# Nanobody variants against a MoaD/ThiS family protein

The target was a MoaD/ThiS family protein from a Dehalococcoidia bacterium.

Target sequence: MLNAACVDSEGLVEKNVKVKLPLLLRKFAGGQEVVEVAGYDITECLGNLTAQFPGLRRWLFTKQGEVATYVRLFINRRQASVDAELKDGDELLILIAVSGG

Starting nanobody, numbered sequentially along the chain: QVKLEESGGGSVQTGGSLRLTCAASGRTDSIQVMGWFRQAPGKEREFVSGITILYGRTGYADSVKGRFTISRDNAKNTVDLQMNSLKPEDTAIYYCAALVQVTEYGRTRLAKYWGQGTQVTVSS

The predicted pose of the binder on its target:
Amino acid sequence: MLNAACVDSEGLVEKNVKVKLPLLLRKFAGGQEVVEVAGYDITECLGNLTAQFPGLRRWLFTKQGEVATYVRLFINRRQASVDAELKDGDELLILIAVSGG
Amino acid sequence: QVKLEESGGGSVQTGGSLRLTCAASGRTDSIQVMGWFRQAPGKEREFVSGITILYGRTGYADSVKGRFTISRDNAKNTVDLQMNSLKPEDTAIYYCAALVQVTEYGRTRLAKYWGQGTQVTVSS
Repeated sequence: MLNAACVDSEGLVEKNVKVKLPLLLRKFAGGQEVVEVAGYDITECLGNLTAQFPGLRRWLFTKQGEVATYVRLFINRRQASVDAELKDGDELLILIAVSGG
Repeated sequence: QVKLEESGGGSVQTGGSLRLTCAASGRTDSIQVMGWFRQAPGKEREFVSGITILYGRTGYADSVKGRFTISRDNAKNTVDLQMNSLKPEDTAIYYCAALVQVTEYGRTRLAKYWGQGTQVTVSS
């Protein structure tokens, strides 16, 4: 049922995406490692994620609304850009890069 | 809890137009996608059109592209499907659907809600 809800094999409709959060950020999502979020692409997915869990916004986005440069994004273990399209059941892994220190 | 209520169905001749409306009530702030499906007699339910709530992106089944237009009114919590150039093949029960984010027992998941459906009949 839930997988069928992402009925957009034909294009532009939102999909059920499993967002996997890094340990540091889980406290802003009720301690959850994985949350289900709708999203056609990564940008929409992150928008829906942060609308539900506002505490994540300052970690994921700049004040200008762009994804922060220290955020690394992976779809099914492959690094992806914010405009990458998502498919129903995809796993979006969010990591915080530590190299800058 | 989200409740979906369709209106605007009816009978029309080939080439005619109808406008369907789906009104959402209840916990509408957790709705992430709304859309329309249809089921003709003897066929499986199929996707027709959808719209994302946050950014307003739209999607359409190939069979309705260019003839149907989906839109949302955020102030009214409604989604409309404008159906133009209707064909007998468009005859079906049309269902509103929504993807709603729910959190139960500490787990956040997407759930799908359905309206009761509204009949659309297109005669030759």

Every structure and binding outcome here came from prediction, and nothing was measured.

## Variant 1

The nanobody mutations p.Leu54Ile and p.Arg57Phe in CDR2, with p.Arg109Tyr in CDR3, produced a large predicted loss against the starting design, which remained the incumbent. Leu54 had rested on the target's helical Gly47. Arg57 had packed on target Tyr40 and formed salt bridges with Asp41 and Glu44, while Arg109 had paired with target Glu36. The variant had no reliable pose, plausibly because neutral rings could not replace those charge pairs.

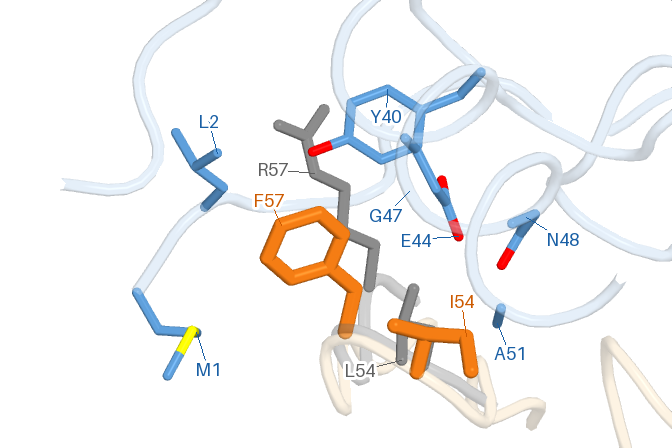
The sites of p.Arg57Phe and p.Leu54Ile near target Tyr40, Glu44 and Gly47, with old side chains gray, new ones orange and target residues blue. Throughout, dashed lines are the polar contacts of just the one model drawn; the text counts only contacts that most of the models share.

## Variant 2

With p.Tyr55Asn and p.Thr58Ile in CDR2 and p.Thr108Asn in CDR3, computed binding went down sharply. Tyr55 had lain against Thr43 and Glu44 of the target helix, whereas Asn55 only hydrogen-bonded to Glu44. Ile58 lost a marginal contact with target Leu12. Asn108 preserved the threonine's interactions, including backbone pairing with target Glu36, so the missing aromatic ring seemed the likelier cause, although the pose also shifted.

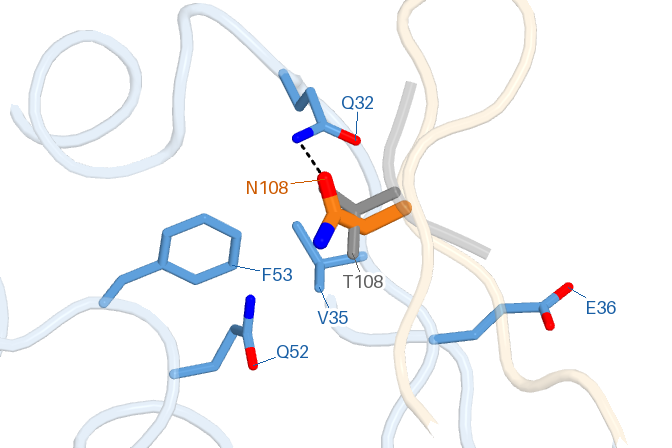
The p.Thr108Asn site with target Gln32, Val35, Glu36 and Phe53.

## Variant 3

Combining p.Tyr55Val with the CDR3 mutations p.Arg109Gly and p.Lys112Gln was far inferior by the score. Val55 scarcely reached target Glu44, and Gly109 gave up the salt bridge to target Glu36. Gln112 settled on target Met1, where the lysine had grazed Ala4, Ala5 and Val7. The shifted pose also brought the nanobody's Asp62 near target Glu10, a potentially repulsive pairing.

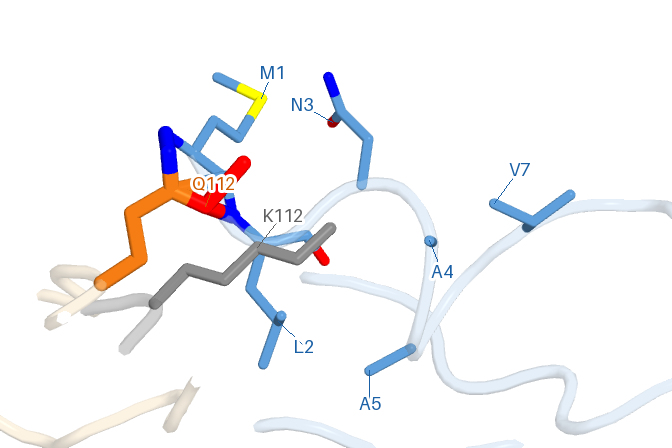
The p.Lys112Gln site beside target Met1, Ala4, Ala5 and Val7.

## Variant 4

The set p.Leu54Asp, p.Arg57Phe and p.Lys112Ile underperformed heavily in silico. No dependable pose emerged, so the new contacts were unknown. Removing Arg57 and putting a carboxylate in place of the leucine on target Gly47 made CDR2 more negative, probably a poor match for the target's nearby Asp41 and Glu44.

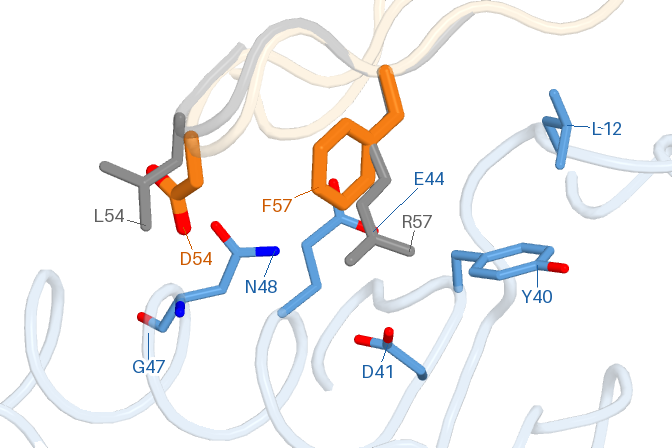
The p.Arg57Phe and p.Leu54Asp sites, overlaid on the incumbent's pose, near target Tyr40, Asp41, Glu44 and Gly47.

## Variant 5

Computed binding fell steeply with p.Gln32Tyr in CDR1, p.Leu54Ser and p.Leu110Gln in CDR3. Tyr32 still packed on target Ala38 and Asn48 but lost the hydrogen bond to the Ala38 backbone, while Ser54 gained hydrogen bonds to Asn48. Leu110 had covered target Asn16, Glu36, Val37 and Ala38, and its backbone had bonded to Glu36. Gln110 merely brushed Asn16.

As the pose moved, the nanobody's Thr108 also lost its backbone pairing with Glu36, suggesting that the leucine had helped hold CDR3 against this target strand.

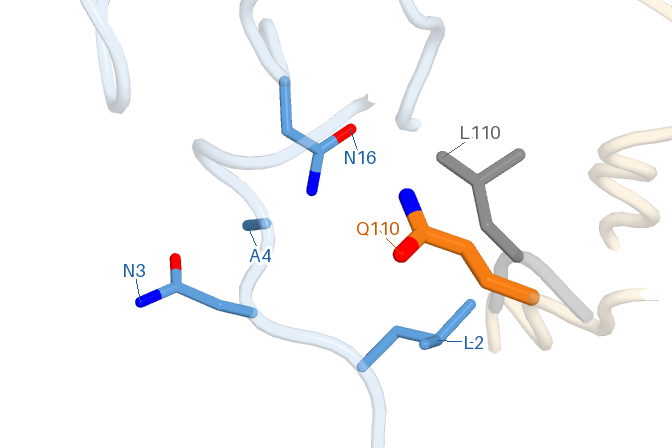
The p.Leu110Gln site near target Asn16, with the old nanobody superimposed on the new pose.

## Variant 6

The CDR3 pair p.Tyr105Gly and p.Arg107Glu left computed binding essentially unchanged, and the starting design stayed the incumbent. Neither residue at 105 held a steady contact, and both residues at 107 only skimmed target Gln32. Elsewhere, the nanobody's Arg57 gained bonds to target Val13 and Glu14. Tolerance of both a lost ring and a reversed charge suggested that these two positions contributed little.

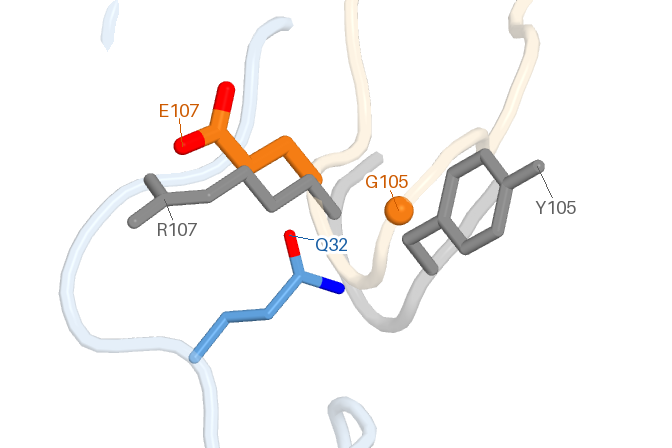
The p.Arg107Glu and p.Tyr105Gly sites with target Gln32.

## Variant 7

Together, p.Gln32Asn and p.Lys112Arg outperformed the starting design in silico, making this variant the incumbent. The shorter Asn32 kept the hydrogen bond to the target's Ala38 backbone and the packing on Ala38 and Asn48. Arg112 turned the lysine's glancing contacts into a hydrogen bond with the backbone of target Ala5, and the nanobody's Gln101 added packing on target Val37. Either mutation could have supplied the gain.

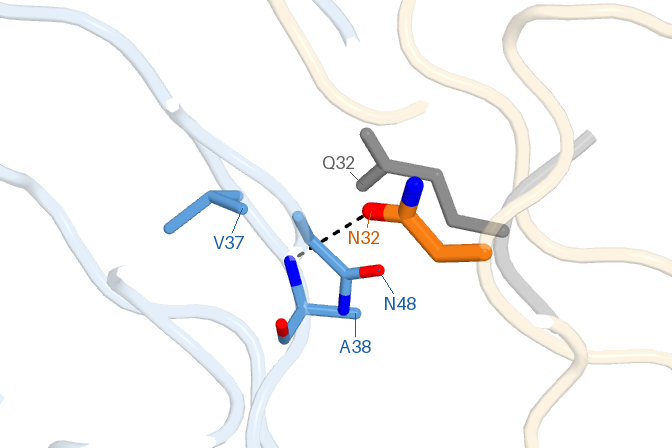
The p.Gln32Asn site with target Val37, Ala38 and Asn48.

## Variant 8

Adding p.Arg57Trp and the CDR3 mutation p.Gly106Thr brought a large predicted loss. The complex could not be placed with confidence. Tryptophan might in principle have packed on target Tyr40 as Arg57 had, but it offered no charge for Glu44. Gly106 had only grazed target Gln32, though replacing a glycine could also have restricted the loop.

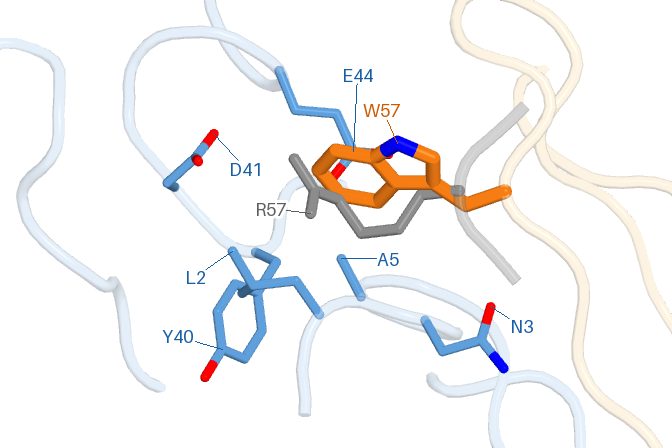
The p.Arg57Trp site near target Tyr40, Asp41 and Glu44.

## Variant 9

The variant carrying p.Val33Tyr in CDR1, p.Ile51Trp in CDR2 and p.Arg112Met was greatly inferior by the score. Tyr33 extended the valine's packing on target Glu14 to Val13, but Trp51 lost the isoleucine's faint touch on Val13. Met112 could not keep the hydrogen bond to target Ala5. The added bulk may have driven the accompanying pose shift, in which the nanobody's Asn32 lost its bond to target Ala38.

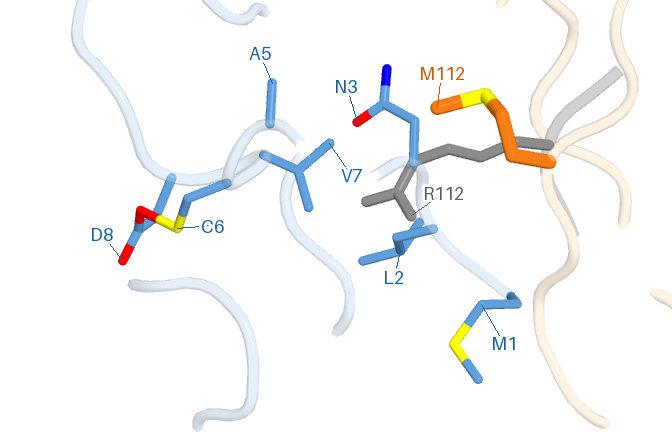
The p.Arg112Met site near target Ala5 and Val7.

## Variant 10

With p.Arg57Glu and p.Arg112Lys, the design underperformed by a wide margin in silico. It yielded no trustworthy pose. Lys112 gave up the arginine that had bonded to target Ala5, but it merely restored the starting residue. Suspicion therefore fell on Glu57, which put a negative charge where the arginine had paired with target Glu44.

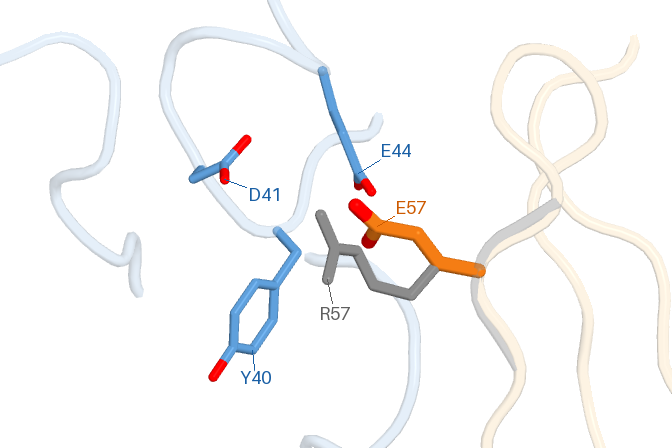
The p.Arg57Glu site, superimposed on the incumbent's pose, with target Tyr40, Asp41 and Glu44.

## Variant 11

Two CDR3 mutations, p.Gln101Ala and p.Gly106Leu, sent computed binding far down. Gln101 had hydrogen-bonded to the backbone of target Glu36 and packed on Val37 and Gln52. Alanine, short and lacking an amide, retained only traces of contact. Leu106 offered little in return, skimming target Gly30 and Gln32, and in the altered pose the nanobody's Tyr55 slipped off target Gly47.

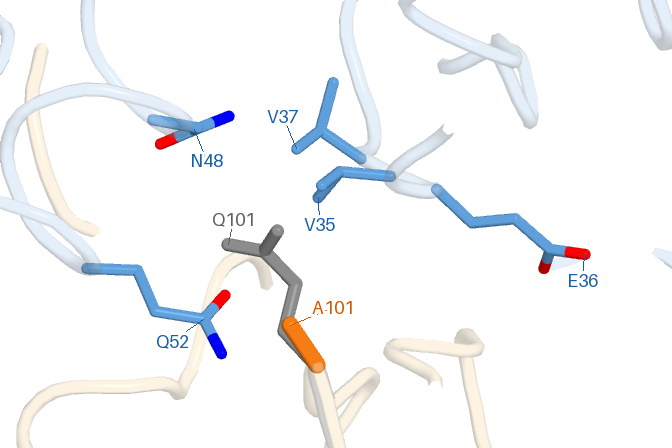
The p.Gln101Ala site with target Glu36, Val37 and Gln52.

## Variant 12

Pairing p.Gly106Leu with p.Leu110Gly gave a severe predicted loss. No convincing pose remained. Gly110 removed the side chain that had spanned target Asn16 and Glu36 through Ala38, which again suggested an anchoring role for Leu110. However, Leu106 had also featured in the previous loss and could have shared responsibility.

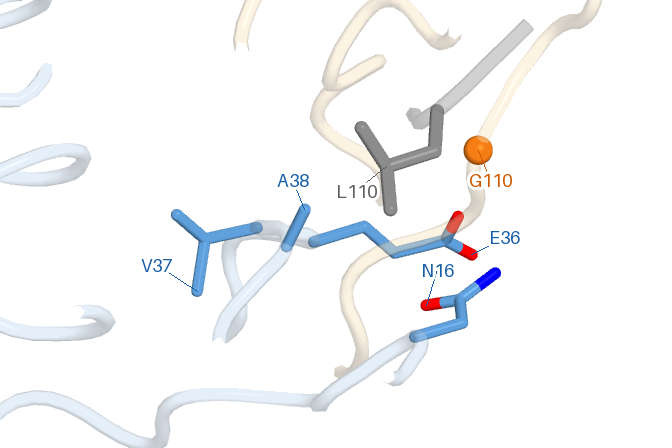
The p.Leu110Gly site, overlaid on the incumbent's pose, with target Asn16, Glu36, Val37 and Ala38.

## Variant 13

The combination of p.Val33Ala, p.Tyr105Glu and p.Arg112Lys was superior by the score and became the incumbent. Ala33 only brushed target Leu12 and Glu14, while the nanobody's Leu99 now packed on Glu14. Glu105, like the tyrosine, made no lasting contact. Lys112 traded the bond to target Ala5 for light contacts with Asp8, Ser9 and Glu10, an acidic stretch that could suit its charge. The nanobody's Asn32 also lost its hydrogen bond, so the contacts did not readily explain the gain.

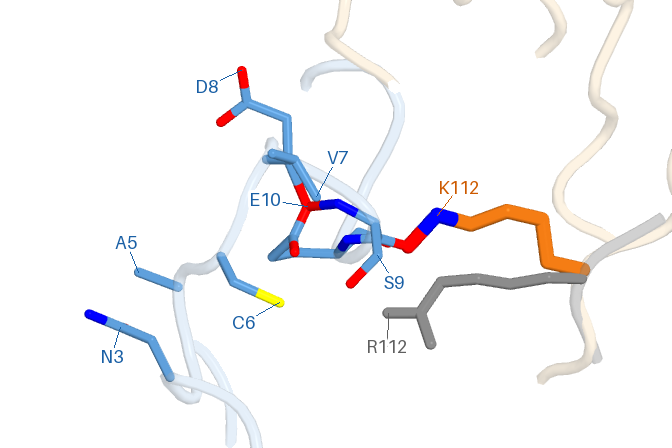
The p.Arg112Lys site near target Ala5, Asp8, Ser9 and Glu10.

## Variant 14

Introducing p.Thr52Asp and p.Tyr55Arg in CDR2, along with p.Gly106Phe, lowered computed binding drastically. The pose was too uncertain to interpret. Thr52 had packed on target Glu14, so an aspartate there risked repulsion. The variant also removed the ring that had covered target Glu44 and Gly47, and put a bulky residue at the barely engaged position 106.

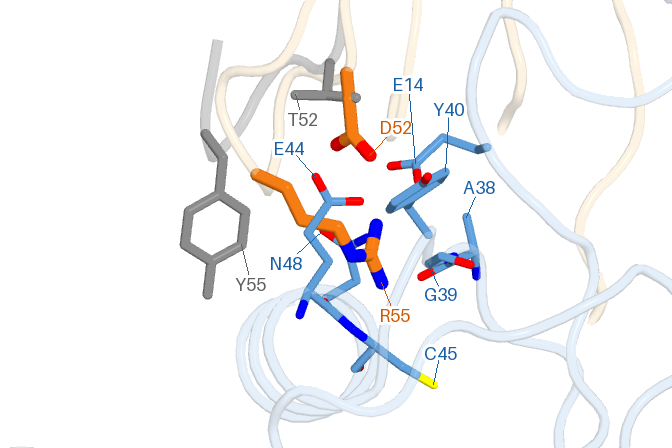
The p.Tyr55Arg and p.Thr52Asp sites, superimposed on the incumbent's pose, near target Glu14, Tyr40 and Glu44.

## Variant 15

The mutations p.Asn32Gln and p.Leu54Gly underperformed badly in silico. The restored glutamine packed on target Asn48 as well as Ala38, but Gly54 lost the leucine's contact with target Gly47, and the nanobody's Leu99 left target Glu14. A helical glycine exposes a flat patch that a nonpolar side chain can cover, so uncovering it was a plausible cost, though the reversion could have contributed.

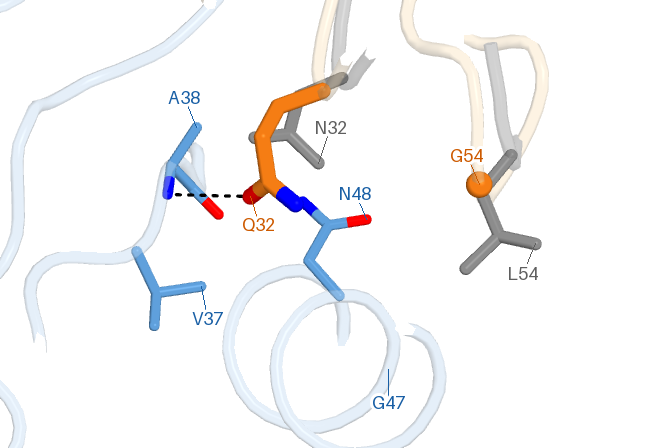
The p.Asn32Gln and p.Leu54Gly sites with target Ala38, Gly47 and Asn48.

## Variant 16

For the CDR2 pair p.Gly50Tyr and p.Tyr55Arg, the result was a clear predicted loss, though not a large one. Tyr50 packed on target Leu12 and Val13, where glycine had hardly reached Val13. Arg55 kept the packing on target Glu44 but formed no salt bridge and left Gly47 behind. The nanobody's Asn32 and Thr52 regained hydrogen bonds, yet the variant still trailed, perhaps because the helix was better matched by a ring at 55.

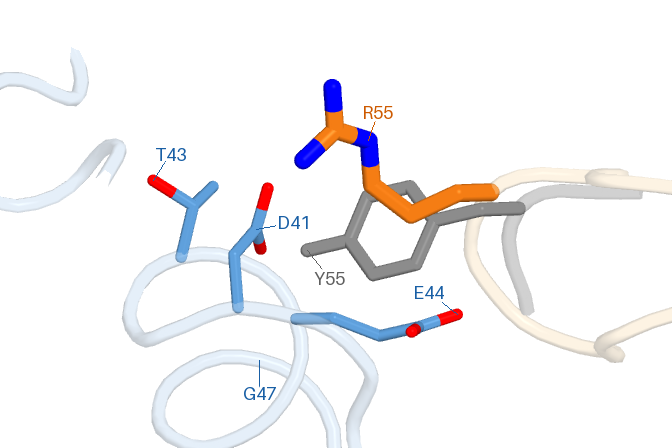
The p.Tyr55Arg site with target Thr43, Glu44 and Gly47.

## Variant 17

A variant with p.Ser30Asp in CDR1, p.Arg57Ile and p.Thr103Val in CDR3 was far inferior by the score. It had no credible pose. Ser30 and Thr103 had only grazed target Gln52, whereas Arg57 had formed salt bridges with target Glu14 and Glu44, bonded to the Val13 backbone and packed on Tyr40. Isoleucine could supply none of the polar interactions, making it the likeliest cause.

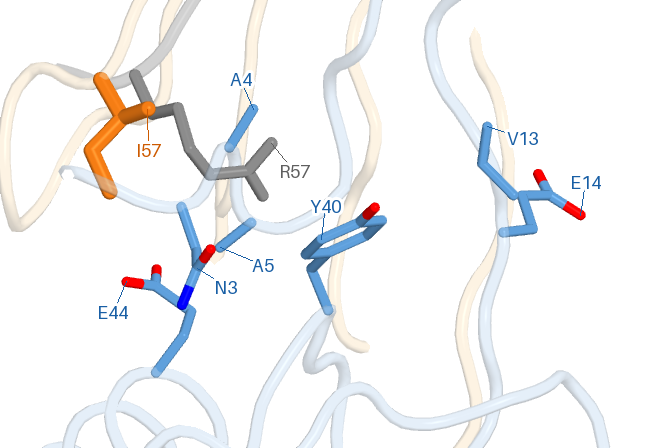
The p.Arg57Ile site with target Val13, Glu14, Tyr40 and Glu44.

## Variant 18

With p.Thr52Ser and the CDR3 mutation p.Ala111Met, computed binding went up, and both were kept. Ser52 hydrogen-bonded to target Glu14, on which the threonine had only packed. Met111 reached target Ala4, where alanine had made no steady contact. The nanobody's Asn32 recovered its bond to the target's Ala38 backbone, and Tyr55 gained one to the Thr43 backbone. Both mutations added plausible interactions, and their contributions could not be separated.

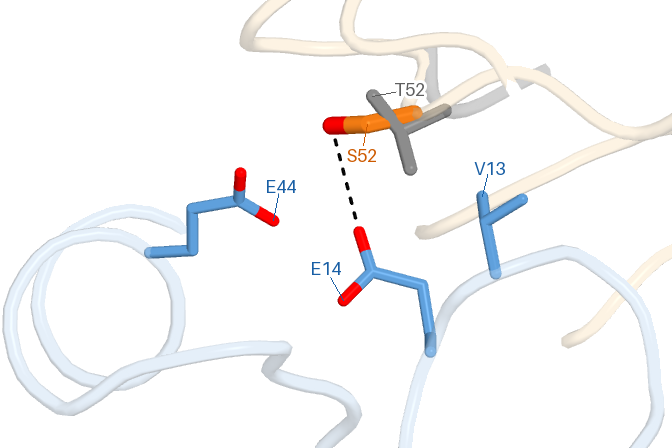
The p.Thr52Ser site with target Val13, Glu14 and Glu44.

## The final design and what the target favored

Variant 18 was the best design overall, with a confidently modelled interface and a large predicted gain over the start. It carried p.Gln32Asn, p.Val33Ala, p.Thr52Ser, p.Tyr105Glu and p.Ala111Met, with position 112 back at lysine.

Final nanobody sequence: QVKLEESGGGSVQTGGSLRLTCAASGRTDSINAMGWFRQAPGKEREFVSGISILYGRTGYADSVKGRFTISRDNAKNTVDLQMNSLKPEDTAIYYCAALVQVTEEGRTRLMKYWGQGTQVTVSS

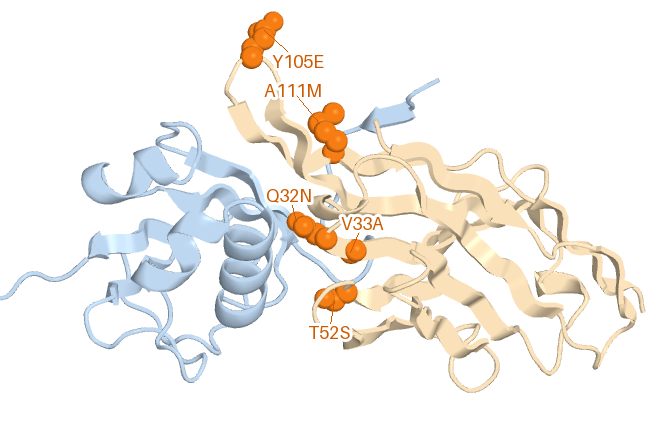
The whole final complex, with the target pale blue, the nanobody pale orange and side chains differing from the start as orange spheres.

Because mutations always came in groups, the preferences at individual positions remained inferences. In CDR2, the predictions favored arginine at 57, bridging target Glu14 and Glu44, and every variant that replaced it lacked a reliable pose. They also favored nonpolar Leu54 and aromatic Tyr55 over the target helix around Gly47, and a small hydroxyl side chain at 52 for Glu14.

Along the target's Val35 to Ala38 strand, the predictions favored backbone pairing from the nanobody's Thr108, hydrophobic packing from Leu110, a long Arg109 against Glu36, and amides at 32 and 101 that could bond to the target backbone. Around this core, the final model placed the nanobody's Phe37, Phe47, Ala97 and Leu99 on target Leu12, Met111 on target Ala4, and Lys112 in a salt bridge with target Asp8. Nanobody positions 105 and 107 appeared permissive.

The predictions argued against acidic residues at nanobody positions 52, 54 and 57, against trimming the side chains at 54, 55, 101, 109 and 110, and, more tentatively, against adding bulk at 33, 51 or 106.